The target is an HK97 gp10 family phage protein from Gammaproteobacteria: MMDIEGYIKALEKARNALDQAADKILDEATKLRSEYWSSATSEDEKARYSFNVVKQESTIRIRWARMTPFRKAGGDIYRVVPKYLTINKGETYPVSKFKDAGPRELSLIVMYEAQLTTLRAELKKNRSIRQLISRRITENKKLL

The starting binder is a nanobody (VHH) of 112 residues: EVQLVESGGGLVQAGGSLRLSCVASGISIKSSMMAWYRQPPGNERDWVATIMRKISVYADSVKGRFTVSRDNAKNTLYLQMNSLEPEDTATYYCWDYNKDIWGQGTLVTVSS

Co-folded model of the target and the binder:
């Protein structure tokens, strides 16, 4: 008879390793965000789009937003509020979501989006494997 | 001085193919971010494709039909256009990100 507690601990180790791998994807997305924003704002305030990388619990999301200035009565910018864009299907934002980007900003968007699409696909695969492991842990815990 | 010169446009029947060229002078296109745009008659300039190094990205309307590439030895950017449709009729422009310069354009007319 197999050591059920040892097996569960090994599966928990594997799940933790997947979380560490997901954190590597988070690190890469965060680096890409810094690079994108540095390039997009190098001229002046013409950059209209940014993407944000957020981790909530074990979920990592990489989302494009239109950066909308919120103005007070005097016309001064009070803060900039992200208006998040939607993906209707898949892991890729279509170019049509970035209607008012000029050629310089659009070139950055499409090049970074190509890379982000790969990262989103890897996150999806990572999540699927993690779910399978979690189910195996739950089922084996019933034998204790 | 920095110049981009497009060529290879012309009249072609629907379903046909054309290859556009964009010869750069005064800059090296090696590893540069470059793009193709097109302007249909009476309309705004639309993005077609962008290339940087080995990554190429395409507008949905041309994906699978158009291929962007470059020849670093000839300092030339290419756009291979296959399965052309009348909706592809436009003046095609190449554009360089670093210098923010445009070519003069080359007209492509796709007839039914």
């Amino acid at each position: 008879m197999m050591d059920i507690e040892g097996y569960i601990k090994a599966l928990e180790k594997a799940r933790n390793a997947l979380d560490q791998a997901a954190d590597k994807i988070l690190d890469e997305a965060t680096k890409l965000r810094s690079e994108y924003w540095s390039s997009a704002t190098s001229e002046d305030e013409k950059a209209r789009y940014s993407f944000n990388v957020v981790k909530q619990e074990s979920t990592i999301r990489i989302r494009w937003a239109r950066m909308t200035p919120f103005r007070k009565a005097g016309g001064d910018i009070y803060r900039v509020v992200p208006k998040y864009l939607t993906i209707n299907k898949g892991e890729t934002y279509p170019v049509s979501k970035f209607k008012d980007a000029g050629p310089r900003e659009l070139s950055l968007i499409v090049m970074y989006e190509a890379q982000l699409t790969t990262l989103r696909a890897e996150l999806k695969k990572n999540r699927s494997i993690r779910q399978l492991i979690s189910r195996r842990i739950t089922e084996n815990k019933k034998l204790l | 001085e920095v110049q981009l010169v497009e060529s290879g446009g012309g009249l072609v029947q629907a379903g046909g193919s054309l290859r556009l060229s964009c010869v750069a002078s005064g800059i090296s296109i090696k590893s540069s971010m470059m793009a193709w745009y097109r302007q249909p008659p009476g309309n705004e300039r639309d993005w077609v494709a962008t290339i940087m190094r080995k990554i190429s990205v395409y507008a949905d309307s041309v994906k699978g039909r158009f291929t962007v590439s470059r020849d670093n030895a000839k300092n030339t950017l290419y756009l291979q256009m296959n399965s052309l449709e009348p909706e592809d009729t436009a003046t095609y422009y190449c554009w360089d990100y670093n210098k923010d310069i445009w070519g003069q354009g080359t007209l492509v007319t796709v007839s039914s």

The site is mainly a helical stretch of the target from Pro103 to Gln115. The binder's CDR1 and CDR2 gather around target Ser107, Val110 and Met111, while CDR3 meets Pro103, Arg104, Ser107 and Leu108. From the binder's framework, Trp47 covers target Val95, Leu106 and Val110, and Tyr37 and Trp102 rest against Pro103.

Residues are numbered sequentially along each chain, with no antibody scheme. All structures and binding outcomes here are computed, not measured.

## Design 1: I55A

Binder Ile55, in CDR2, lies against target Met111. Given I55A, the variant is expected to fall short of the baseline, here the starting nanobody, in binding the target. It cannot be placed reliably on the site, but a lone methyl group is probably too short to keep the contact with methionine.

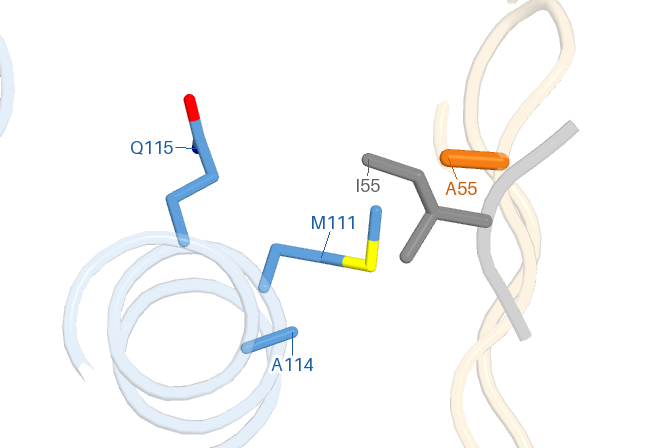
The I55A replacement beside target Met111, Ala114 and Gln115, with the old side chain gray, the new one orange and target residues blue. Dashes in these pictures mark polar contacts in a single prediction; the text counts only contacts that most of the models share.

## Design 2: V57I

Binder Val57, also in CDR2, touches target Val110. With V57I, the predicted affinity falls sharply. No dependable arrangement of the complex emerges. Both side chains are hydrophobic and branched, so the loss suggests little room for an extra carbon.

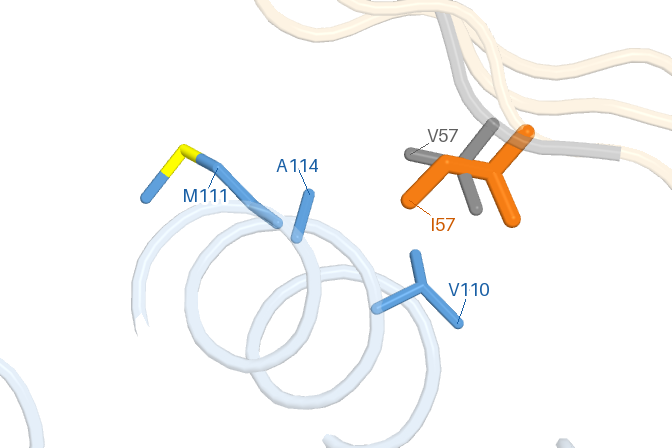
The V57I replacement near target Val110, Met111 and Ala114.

## Design 3: M33S

Met33, in the binder's CDR1, spans target Ser107 and Met111. If M33S is made, predicted binding is much poorer. The new contacts are uncertain, though serine plausibly leaves a gap where the long, flexible methionine follows the helix surface.

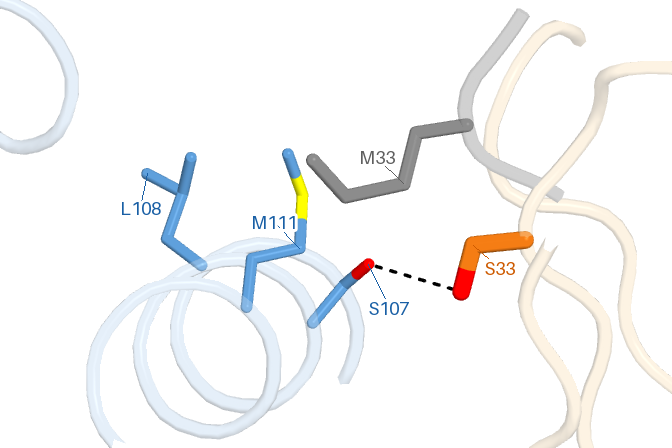
The M33S replacement with target Ser107, Leu108 and Met111.

## Design 4: Y97T

Tyr97, in the binder's CDR3, leans on target Arg104 and Leu108. The binder with Y97T is predicted to underperform the baseline. Its position on the target is unresolved. Loss of the ring may matter, as may threonine's branch close to the backbone.

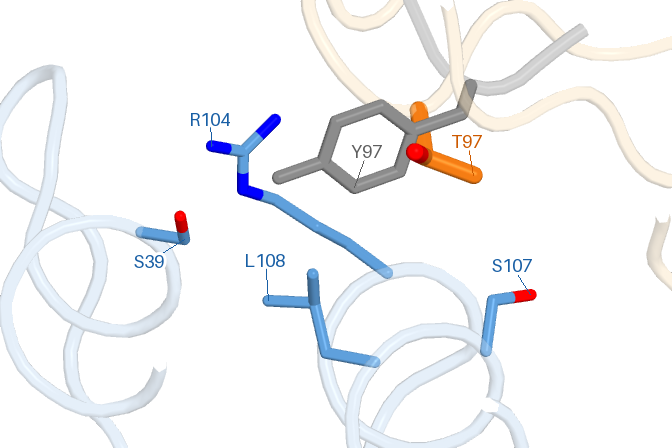
The Y97T replacement near target Arg104, Ser107 and Leu108.

## Design 5: A35G

Binder Ala35, in CDR1, only grazes target Ser107. Against the target, the A35G variant is computed to perform far worse than the baseline. It yields no trustworthy complex, and so slight a contact does not explain the loss. Glycine may loosen the binder's own structure beneath the interface.

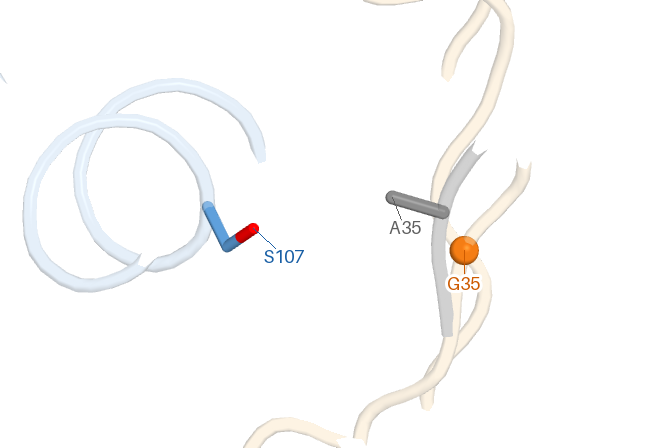
The A35G replacement beside target Ser107.

## Design 6: T50S

Binder Thr50, in CDR2, sits against target Val110 and Met111. Given T50S, the variant is expected to bind less well than the baseline. Its contacts cannot be assigned with confidence. Serine keeps the hydroxyl but lacks the methyl group, which probably suits these nonpolar neighbours.

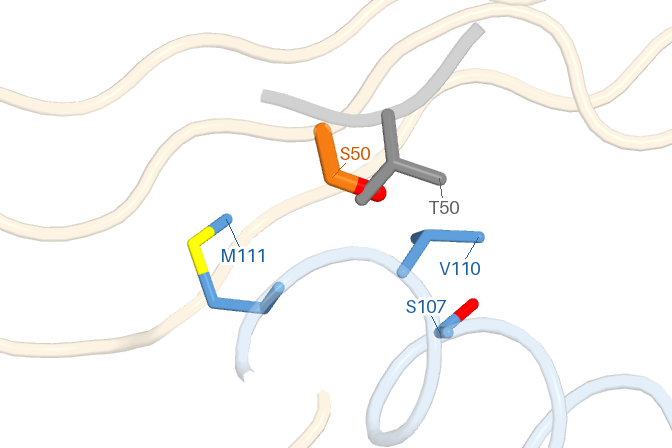
The T50S replacement with target Ser107, Val110 and Met111.

## Design 7: Y97S

This replacement removes the ring that binder Tyr97 lays against target Arg104 and Leu108. With Y97S, the predicted affinity stays about where it was, and the starting nanobody remains the baseline.

Ser97 merely brushes Arg104, and contacts shift elsewhere. Binder Met33 trades target Met111 for Leu108, while Thr50 leaves target Val110 to touch and hydrogen-bond with Ser107. These shifts may offset the missing ring. Because serine is tolerated, ring loss alone seems insufficient to explain the threonine result.

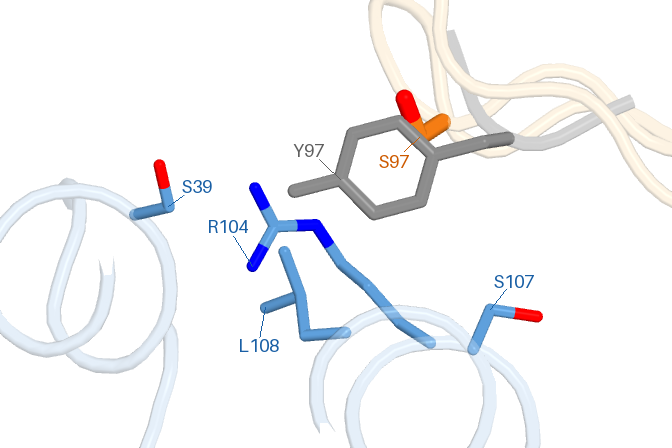
The Y97S replacement near target Arg104, Ser107 and Leu108.

## Design 8: T50E

Glutamate takes the place of binder Thr50, which contacts target Val110 and Met111. If T50E is made, binding is expected to be far poorer. No credible binding geometry is found. A longer, charged side chain would probably crowd this nonpolar patch and shed water without compensation.

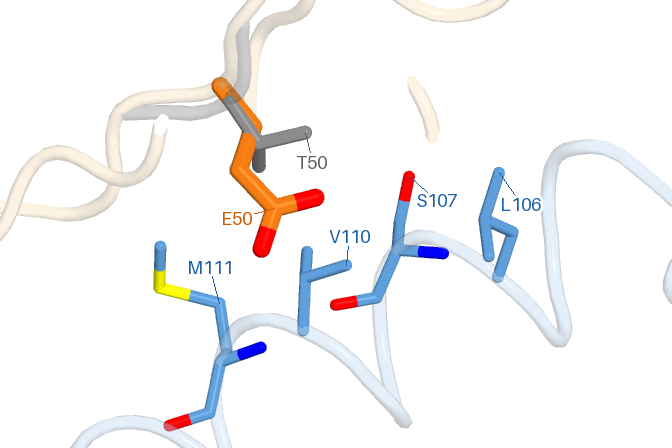
The T50E variant laid onto the baseline's pose, with target Leu106, Ser107, Val110 and Met111.

## Design 9: I55Q

Binder Ile55, a neighbour of target Met111, becomes a polar glutamine. The binder with I55Q is predicted to outbind the baseline, and the replacement is carried forward. Gln55 still lies against Met111, so the contacts do not explain the gain. Its methylene groups may preserve the packing while its amide tolerates solvent better.

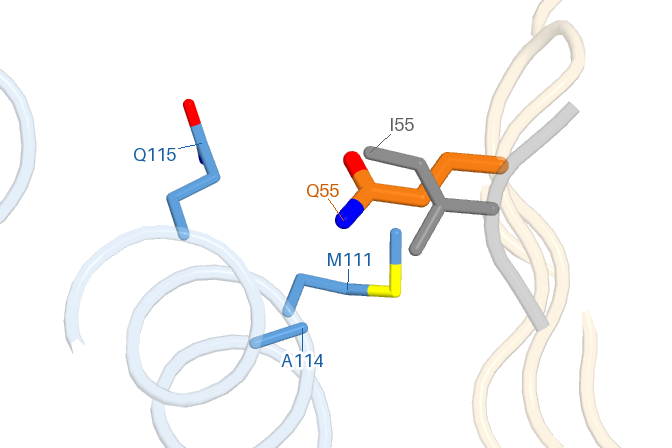
The I55Q replacement beside target Met111, Ala114 and Gln115.

## Design 10: D100Y

Asp100, in the binder's CDR3, makes marginal contact with target Arg104. Against the target, the D100Y variant is computed to fare much worse than the baseline. How it would sit is unclear. The replacement may remove a longer-range attraction to arginine, or its bulk may disturb the loop.

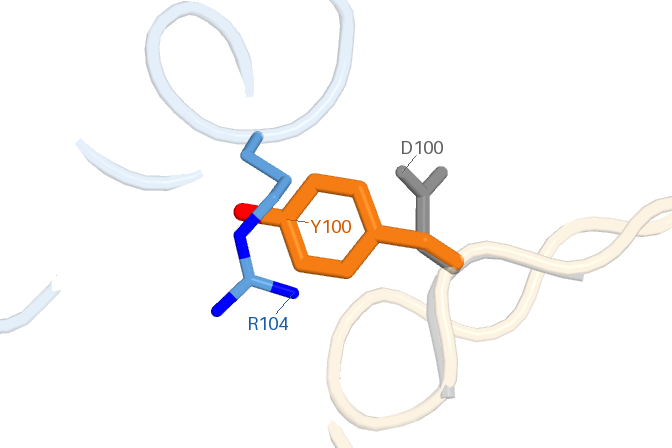
The D100Y variant laid onto the baseline's pose, with target Arg104.

## Design 11: Q55F

The baseline's Gln55 rests on target Met111. Given Q55F, the variant is expected to fall far short of the baseline in binding. There is no reliable complex to inspect. Aromatic rings often pair well with methionine, but a broad, rigid ring may not fit the space that admits isoleucine and glutamine.

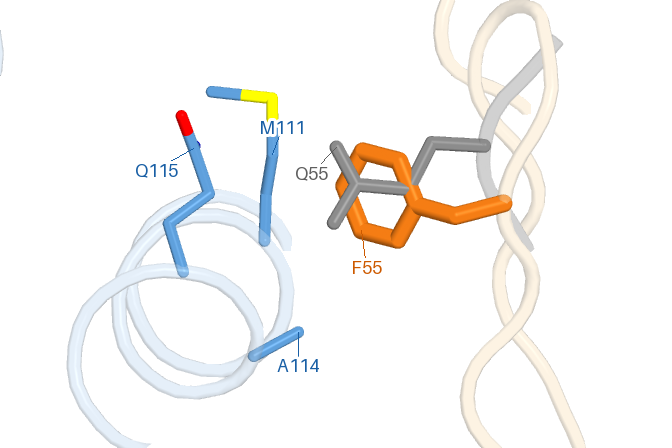
The Q55F replacement beside target Met111, Ala114 and Gln115.

## Design 12: M33H

Histidine replaces binder Met33, which lies across target Ser107 and Met111. With M33H, the modelled affinity drops steeply. The variant's placement is uncertain. Taken with M33S, this suggests a need for flexible, nonpolar length that neither a small hydroxyl nor a polar ring supplies.

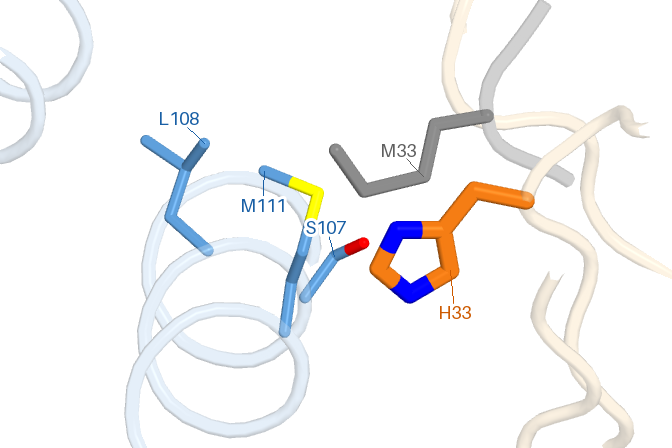
The M33H replacement with target Ser107, Leu108 and Met111.

## Design 13: Y97R

In the current baseline, binder Tyr97 lies against target Arg104 and hydrogen-bonds to it through its own backbone. If Y97R is made, binding is predicted to be better, and I55Q+Y97R becomes the baseline.

Arg97 keeps that bond, adds hydrogen bonds to Ser107 and the backbone of Arg104, and touches Leu108. It also forms a salt bridge with Glu43 in a target loop. Arginine's reach and hydrogen-bond donors apparently outweigh repulsion from the nearby positive charge of Arg104.

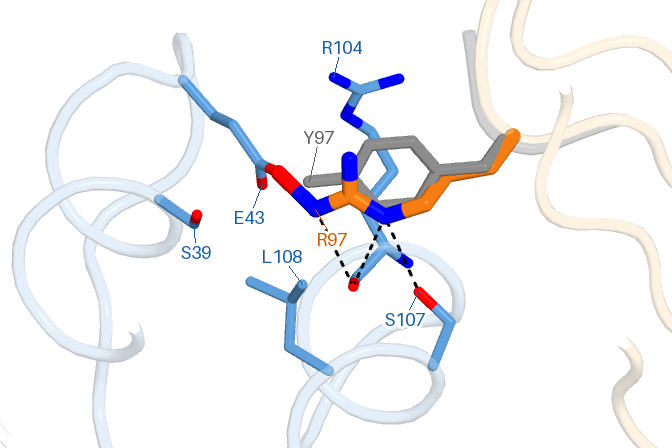
The Y97R replacement among target Glu43, Arg104, Ser107 and Leu108.

## Design 14: M52N

Binder Met52, in CDR2, scarcely reaches target Met111 in this baseline. The binder with M52N is predicted to outbind the baseline, and the replacement is kept. Asn52 settles against Met111, and binder Gln55 gains a hydrogen bond to the backbone of that same residue. The shorter side chain may let CDR2 seat more closely on the helix.

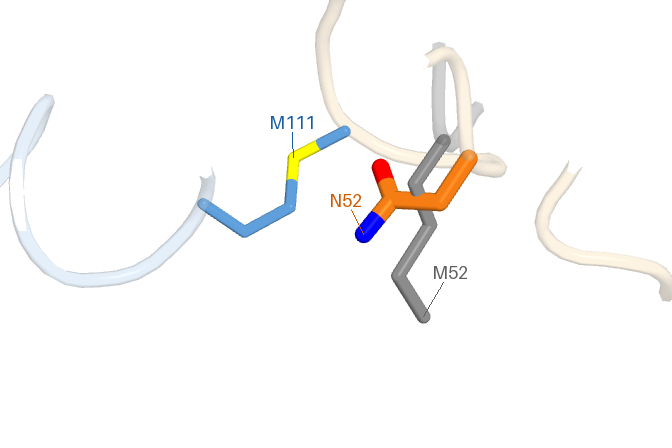
The M52N replacement beside target Met111.

## Design 15: R97I

Binder Arg97 now hydrogen-bonds with target Arg104 and Ser107 and lies along Arg104 and Leu108, although the Glu43 salt bridge is absent from this baseline's model. Against the target, the R97I variant is computed to perform far worse, so arginine stays. No convincing complex results. Isoleucine cannot make side-chain hydrogen bonds and, like threonine, branches close to the backbone, which may suit this position poorly.

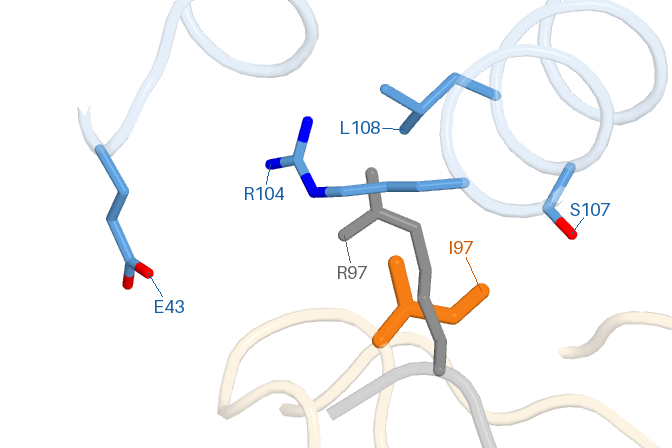
The R97I replacement among target Glu43, Arg104, Ser107 and Leu108.

## What the target wants

The best design overall carries M52N+I55Q+Y97R: EVQLVESGGGLVQAGGSLRLSCVASGISIKSSMMAWYRQPPGNERDWVATINRKQSVYADSVKGRFTVSRDNAKNTLYLQMNSLEPEDTATYYCWDRNKDIWGQGTLVTVSS

It is predicted to bind far better than the starting nanobody, with moderate confidence in the modelled interface.

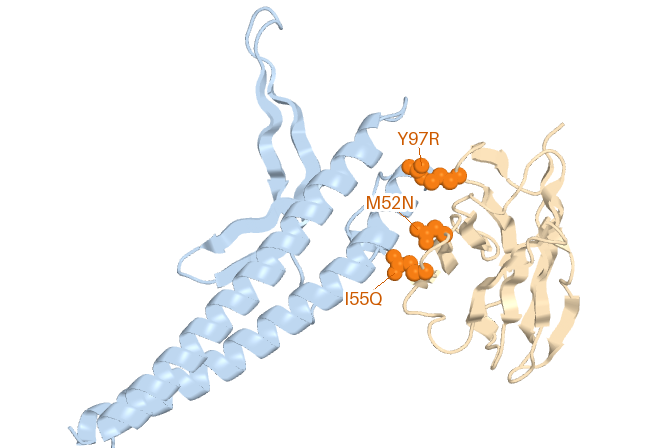
The whole final complex, with the target pale blue, the binder pale orange and the side chains of M52N+I55Q+Y97R as orange spheres.

The predictions favor a closely fitted cover for target Val110 and Met111. On the binder, this means flexible methionine at 33, threonine with its methyl group at 50 and compact valine at 57. Amides are favored at 52 and 55, where both touch Met111 and Gln55 hydrogen-bonds to its backbone.

Near target Arg104 and Ser107, the predictions favor arginine at binder position 97, whose hydrogen bonds persist more consistently than its salt bridge. Binder Trp47 covers the patch around target Leu106, and Trp95 and Trp102 meet Pro103, though no design tests alternatives to these tryptophans.

The predictions weigh against serine or histidine at 33, trimming or negative charge at 50, alanine or phenylalanine at 55, added bulk at 57, and threonine or isoleucine at 97. They also favor keeping binder Ala35 and Asp100, where the replacements tried are costly even though the original residues hardly meet the target.